# Antibody Fv variants against the XerC core-binding domain

The target is the core-binding domain of the tyrosine recombinase XerC from Shewanella sp. The site consists of two helical stretches and the short loop between them.

Target sequence: PQCQSYLQQFETYMQSERQLSAHTVRNYMYELQRGSELLPEGVDLLNVGREHWQQVLAKLHRKGLSPRSLSLWLSAIKQWGEFLL

Starting Fv: VH: QVQLVQSGAEVKKPGSSVKVSCKASGYTFDDDLISWVRQAPGQGLEWIGGIIPLFDMINYNAKFQGRVTITVDKSTTTAYMELSSLRSEDTAVYFCARLRLDDDVRGFDVWGQGTTVTVSS VL: DIQMTQSPSSLSASVGDRVTITCKASQSISGEVAWYQQKPGKAPKFLIYADNKRASGVPDRFSGSGSGTDFTLTISSLQPEDFATYFCQQTYSSRFTFGQGTKLEIK

This is the structural model for those sequences.
């Protein structure tokens, strides 16, 4: 619930402050949300840390994630981190 | 200019280990995938494994799981590949190679010069 | 894992010839094929990515095509420096695999 409000703000942040294209914003939002579904219990986008992202990445990698998907996913989580300060 | 410079040739006995280094320069080391690829004499290219330094995210080819360790030293922008329990079929040229993760170029665009590892009794 | 099968394994041609090297994937991987050139004693050189896009500095006589499971590298007019071994690679999965190579020799 609190994550949804921040996700909307993040989307606006990427469009307005970072001036990213609509296509890029859509891809980053998708990858961020997909990654959040794999976070450990008790962890959400507001308290996620590096070790939690490593666990998500390990899960995605076991599934054979492509280099393109890895690139998009890494870009999305970096933008999310910058957004949160 | 972007470069990957590898350590020199090694001659090893069966059962021992080898550790090959790959020094990166001219780009942001943390964000790219560094992979190790080998080529046995007269044969094709075989991917061993790779690492994304930013997250210490490592993936290995199942064939090498248990015998290979890939590490990085971010302070010296150097990747390492250590292969243990060496056998004669491990004789090969070992390459490090980079795949960029910050754009849509999908392939190993920079390669090290290769390190010849010879395993013989 | 995705198998990449190249043909032919070797090929003889003359300067000025048009040559075609093929690569077949064990599953559909459109958009995710790369090609490399390797000369004896040297590391592979990046030629083509995403099936048909030339890497920086690669002459336009090199072109890639294909989709689904069938991919082709074409050299439209061979030059002396083009005699080398060529490899395809899938980038569809992070478990990278390469074709076995095609040696292109001077006739």
């Amino acid at each position: 619930p609190q994550c949804q409000s921040y996700l909307q703000q993040f989307e606006t942040y990427m469009q307005s402050e970072r001036q990213l294209s609509a296509h890029t914003v859509r891809n980053y939002m998708y990858e961020l949300q997909r990654g959040s579904e794999l976070l450990p219990e008790g962890v959400d986008l507001l308290n996620v840390g590096r070790e939690h992202w490593q666990q998500v990445l390990a899960k995605l990698h076991r599934k054979g994630l492509s280099p393109r998907s890895l690139s998009l996913w890494l870009s999305a989580i970096k933008q999310w981190g910058e957004f949160l300060l | 200019q972007v470069q990957l410079v590898q350590s020199g040739a090694e001659v090893k006995k069966p059962g021992s280990s080898v550790k090959v280094s790959c020094k990166a320069s001219g780009y942001t080391f943390d964000d790219d995938l560094i992979s190790w690829v080998r080529q046995a004499p007269g044969q094709g290219l075989e991917w061993i494994g790779g690492i994304i330094p930013l997250f210490d995210m490592i993936n290995y080819n199942a064939k090498f799981q248990g015998r290979v360790t890939i590490t990085v030293d971010k302070s010296t922008t150097t990747a390492y590949m250590e292969l243990s329990s060496l056998r004669s079929e491990d004789t090969a040229v070992y390459f490090c190679a980079r795949l960029r993760l910050d754009d849509d170029v999908r392939g190993f665009d920079v390669w090290g010069q290769g390190t010849t590892v010879t395993v013989s009794s | 894992d995705i198998q990449m099968t190249q043909s032919p394994s070797s090929l003889s041609a003359s300067v000025g010839d048009r040559v075609t090297i093929t690569c077949k994937a064990s599953q559909s991987i459109s958009g995710e094929v790369a090609w490399y050139q390797q000369k004896p004693g040297k590391a592979p050189k990046f030629l083509i990515y995403a099936d048909n896009k030339r890497a920086s500095g690669v002459p336009d006589r090199f072109s890639g095509s294909g989709s689904g499971t069938d991919f082709t590298l074409t050299i439209s007019s061979l030059q002396p420096e083009d005699f080398a071994t060529y490899f395809c690679q899938q980038t569809y999965s992070s478990r990278f695999t390469f074709g076995q190579g095609t040696k292109l020799e001077i006739k």

Residues are numbered sequentially along each chain, not by an antibody scheme. Binder residues are marked VH or VL, and unmarked residues belong to the target. All structures and binding effects here come from computed models of the complex, not from measurements. Each variant is compared with the parent sequence, the best design up to that point.

## The VH loops

VH F55Y, in CDR-H2, is predicted to be harmless but brings no gain, so it is not kept. It adds a hydroxyl to an aromatic ring. Neither this variant nor the starting Fv docks reliably, so there are no contacts to compare.

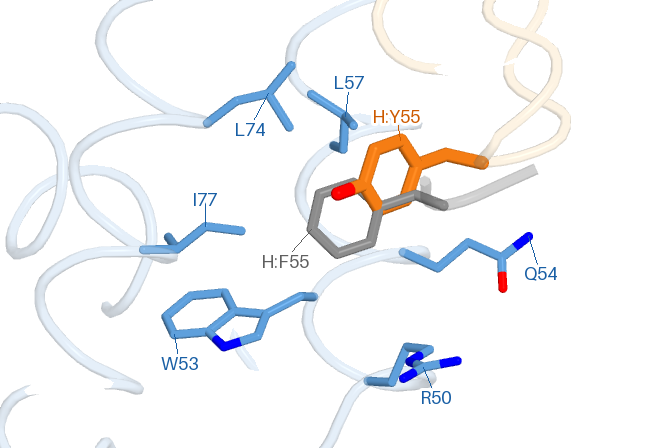
VH F55Y, with the old side chain gray, the new one orange, and target residues including Trp53, Leu57 and Leu74 blue. Each close-up shows one of several predicted models, with close polar atoms joined by dashes; a bond that most other predictions lack is treated as absent in the text.

With VH L101H, in CDR-H3, the modelled interaction gets weaker, and leucine stays. A polar ring may suit this position less than an aliphatic chain, but both poses are too uncertain to show why.

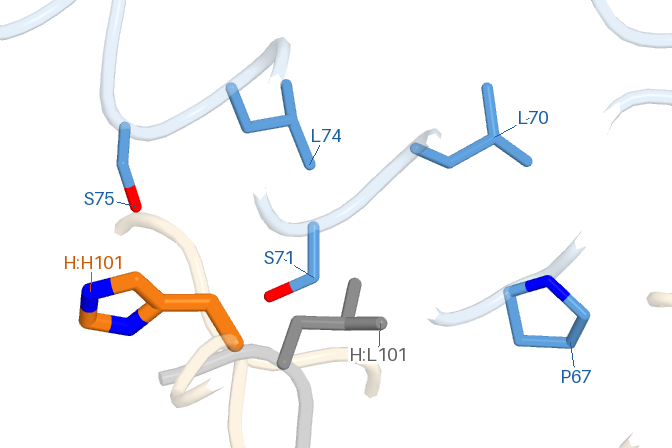
VH L101H beside target Pro67, Leu70, Ser71 and Leu74.

The next variant combines VH I58A in CDR-H2 with VH R106H in CDR-H3, and the pair is predicted to be helpful. The Fv now takes an interpretable pose, in which VH Ala58 grazes His61 and VH His106 rests against Pro67 and Arg68. This comparison cannot assign the gain to either change. Both enter the parent sequence.

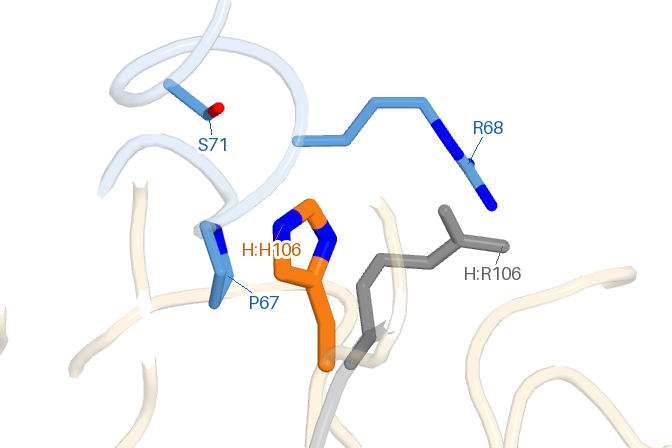
VH R106H with target Pro67, Arg68 and Ser71.

## CDR-H2 and the helix from Arg50 to His61

VH M57V makes the modelled interaction much stronger and is carried forward. Methionine contacts only Ala58, whereas valine sits against Leu57, Ala58 and His61. Nearby, VH Ile52 gains contact with His61 and VH Phe55 with Arg50. The short, branched side chain probably lets the whole loop settle closer to this largely nonpolar patch.

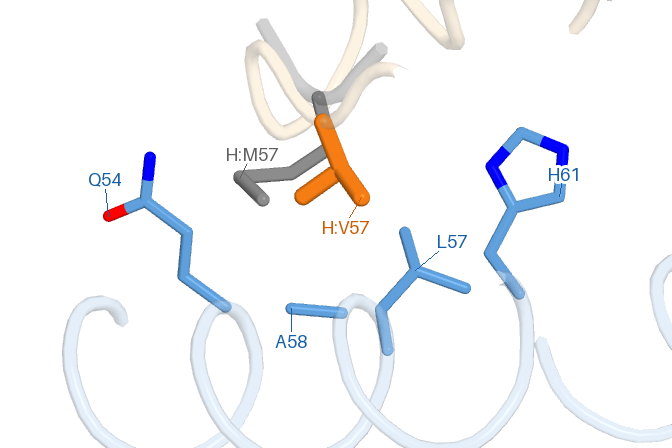
VH M57V alongside target Gln54, Leu57, Ala58 and His61.

VH L54E is predicted to be helpful and joins the parent sequence. Glutamate keeps leucine's backbone hydrogen bond to Arg50 and adds a salt bridge to the same residue. VH Asn59 also gains a hydrogen bond to His61, while VH Phe55 loses touch with Trp53 and Ile77. The new polar contacts appear to outweigh the lost packing.

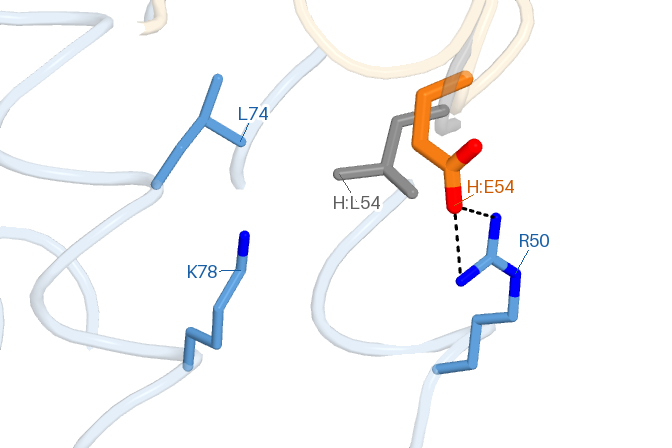
VH L54E with target Arg50, Leu74 and Lys78.

## The CDR3 loops and the turn from Gly64 to Pro67

VH H106F leaves the modelled interaction about where it was, so histidine remains. Phenylalanine keeps the contacts with Pro67 and Arg68 and reaches Ser71 too, but VH Asn59 loses a hydrogen bond to His61. The two effects may cancel.

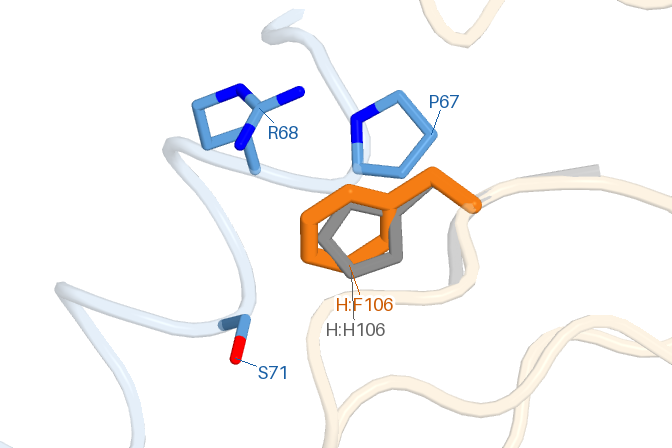
VH H106F near target Pro67, Arg68 and Ser71.

VL S94L, in CDR-L3, is predicted to be very harmful and is set aside. Serine hydrogen-bonds to His61 and the Leu65 backbone, while its own backbone pairs with those of Gly64 and Leu65. Leucine keeps only the backbone pairing with Leu65 and instead presses against His61, Leu65, Pro67 and Leu70. CDR-H2 picks up contacts with Trp53, Gln54 and Ile77, but VH Ile52 and VH Val57 both lose His61, and the latter also loses Ala58. Nonpolar bulk seems a poor substitute for hydrogen bonds at this turn.

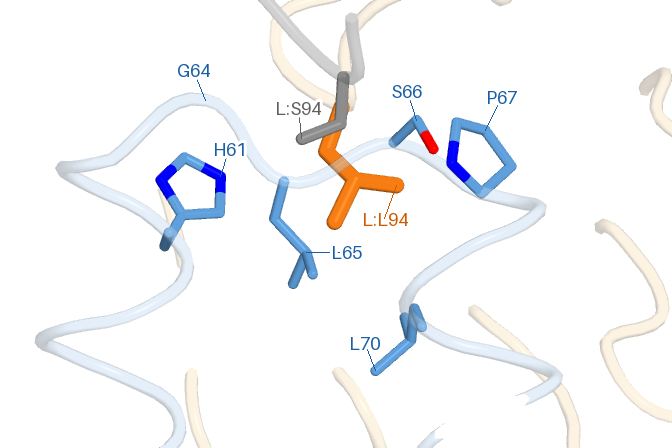
VL S94L with target His61, Gly64, Leu65, Pro67 and Leu70.

## The tip and base of CDR-H2

When VH F55E and VH V57K are made together, the modelled interaction gets far weaker, and neither is kept. In the parent sequence, VH Phe55 lies against Arg50, Gln54, Leu57 and Leu74 and makes a backbone hydrogen bond to Gln54, while VH Val57 covers Leu57, Ala58 and His61. The variant has no dependable pose. Burying charges on this surface is probably costly, though the two changes cannot be separated here.

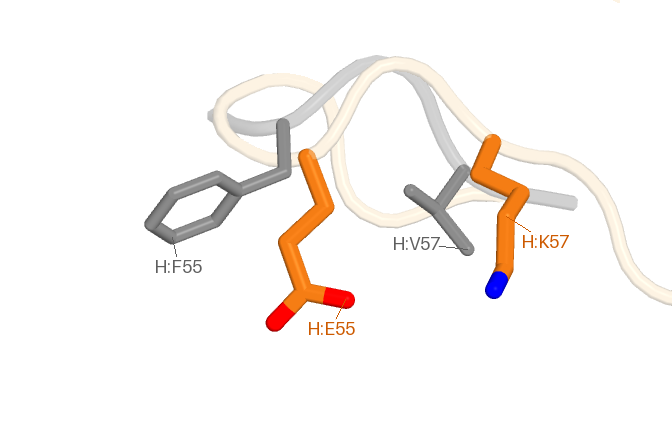
VH F55E and VH V57K, with the old binder laid onto the new pose and no target residue near enough to draw.

VH D56G is predicted to be harmless, with no gain, and aspartate stays. Aspartate only brushes Gln54, and glycine makes no lasting target contact. The framework residue VH Lys74 is no longer close to the similarly charged Arg50, without evident benefit. The side chain at VH position 56 seems to contribute little.

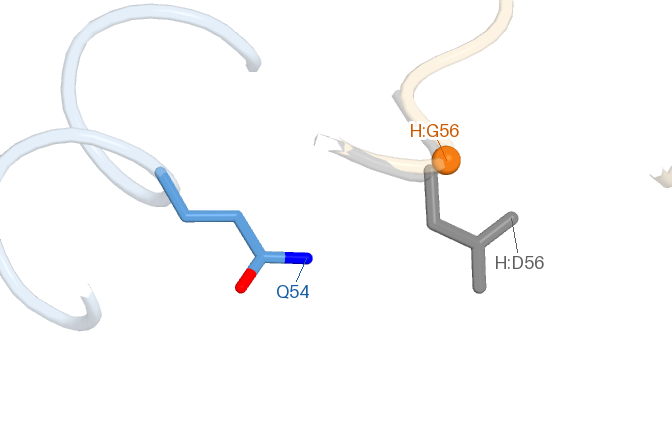
VH D56G next to target Gln54.

VH G50Q sharply weakens the modelled interaction, so glycine is retained. Both residues make only glancing contact, glycine with His61 and glutamine with Leu70, so the explanation probably lies with their neighbours. VH Ile52 trades Leu57 and His61 for Leu74, and VH Phe55 loses its packing against Gln54. A larger side chain at the loop's base may displace the Fv, and a new salt bridge from VH Glu54 to Lys78 does not compensate.

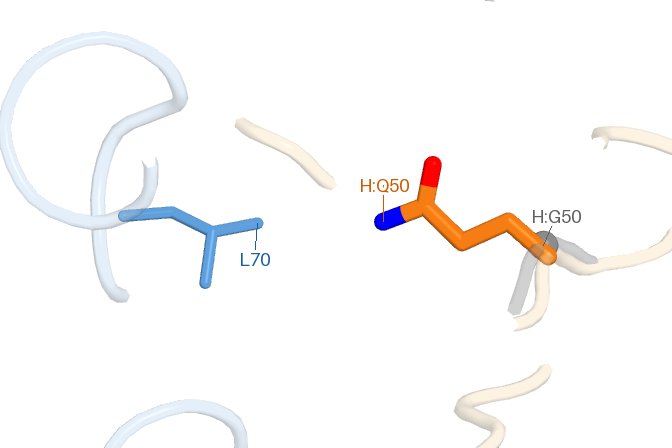
VH G50Q and target Leu70, with the old binder laid onto the new pose.

VH F55R is predicted to be very harmful and is dropped. The ring's contacts with Arg50, Gln54, Leu57 and Leu74 give way to an uncertain pose. Arginine plausibly fits poorly between two target leucines and beside Arg50. Here a charged replacement at VH position 55 is enough to unsettle the model even with VH Val57 intact.

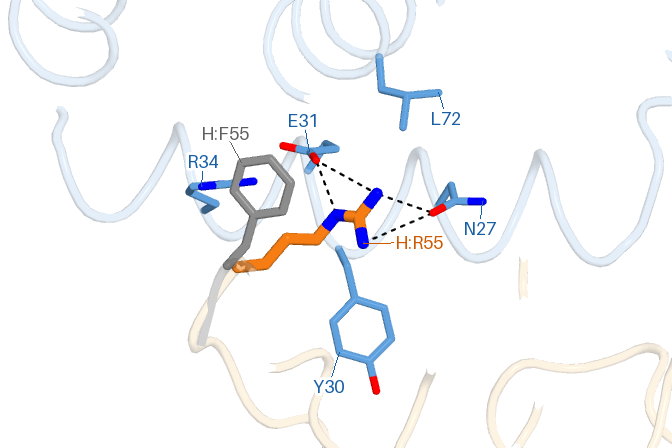
VH F55R with target Asn27, Tyr30, Glu31, Arg34 and Leu72, the old binder laid onto the new pose.

## Around Arg68 and His61

VH H106R restores the starting residue and is predicted to be harmless, leaving the parent sequence as it is. Histidine touches Pro67 and Arg68, while arginine touches only Arg68 and brings like charges together. The contacts do not explain why this costs so little. The result hints that VH I58A mattered more in the earlier pair, although the surrounding sequence has since changed.

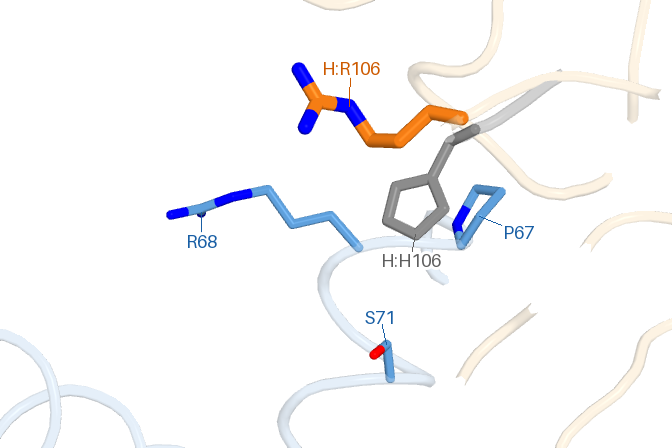
VH H106R beside target Pro67, Arg68 and Ser71.

With VL S94A, the modelled interaction gets slightly weaker, and serine stays. Alanine preserves the backbone pairing with Gly64 and Leu65 but lacks the hydroxyl that bonds to His61 and the Leu65 backbone. VH Leu101 also loses contact with Ser71 and Leu74. Set beside the leucine variant, this suggests that small size matters most here and the hydroxyl adds a modest benefit.

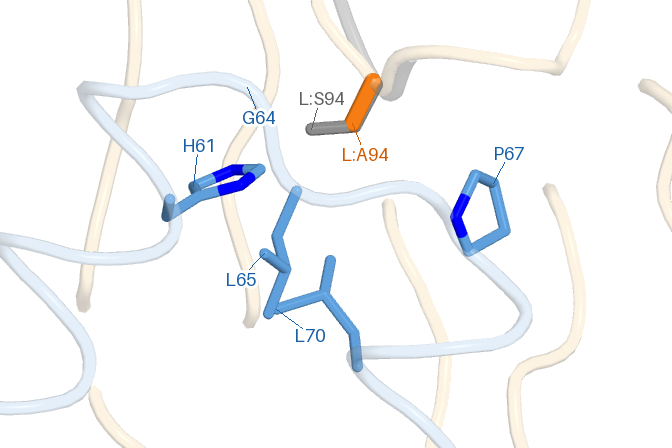
VL S94A with target His61, Gly64 and Leu65.

VH N59A, in CDR-H2, is predicted to be harmful and is not adopted. Alanine still touches His61, but asparagine's hydrogen bonds to that residue's side chain and backbone are gone, and VH Val57 loses its His61 contact. The amide probably helps hold the loop against the helix.

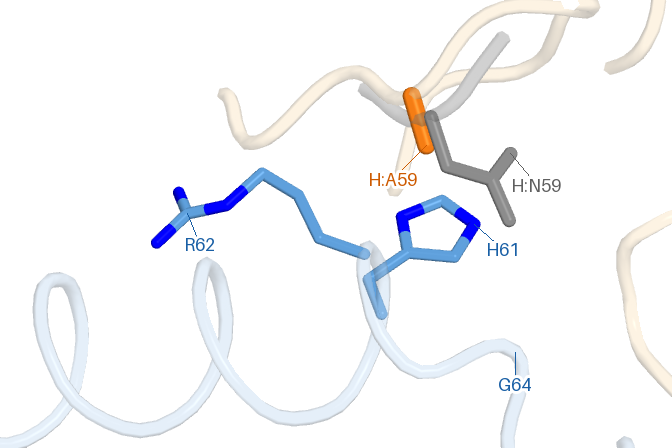
VH N59A near target His61, Arg62 and Gly64.

## The whole interface

The best design carries VH L54E, M57V, I58A and R106H, with VL unchanged. Its modelled interaction is far stronger than that of the starting Fv, and the interface is predicted with moderate confidence.

Final Fv: VH: QVQLVQSGAEVKKPGSSVKVSCKASGYTFDDDLISWVRQAPGQGLEWIGGIIPEFDVANYNAKFQGRVTITVDKSTTTAYMELSSLRSEDTAVYFCARLRLDDDVHGFDVWGQGTTVTVSS VL: DIQMTQSPSSLSASVGDRVTITCKASQSISGEVAWYQQKPGKAPKFLIYADNKRASGVPDRFSGSGSGTDFTLTISSLQPEDFATYFCQQTYSSRFTFGQGTKLEIK

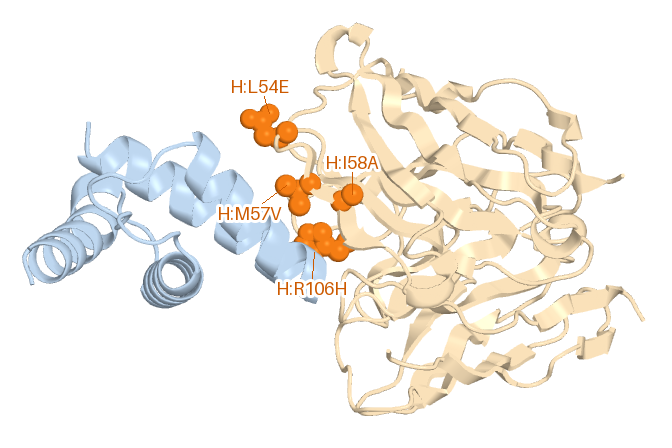
The final complex, with the target pale blue, the binder pale orange, and side chains that differ from the start as orange spheres.

The predictions favor a nonpolar CDR-H2 core over Leu57, Ala58, His61, Leu70 and Leu74, formed by VH Ile52, aromatic VH Phe55 and compact VH Val57. Around it they favor specific polar partners: an acidic residue at VH position 54 for Arg50, an amide at VH position 59 for His61, and a small hydroxyl-bearing residue at VL position 94 for His61 and the adjacent turn. VH Leu101, preferred over histidine in the starting Fv, adds nonpolar contact with Pro67, Ser71 and Leu74. VH Leu99 and VL Phe96 also meet Pro67, though no variant tests them.

VH positions 56 and 106 tolerate the changes tried. The models disfavor charge in the CDR-H2 core, particularly at VH position 55, and added bulk at VH position 50 or VL position 94, even when the larger side chain brings new contacts.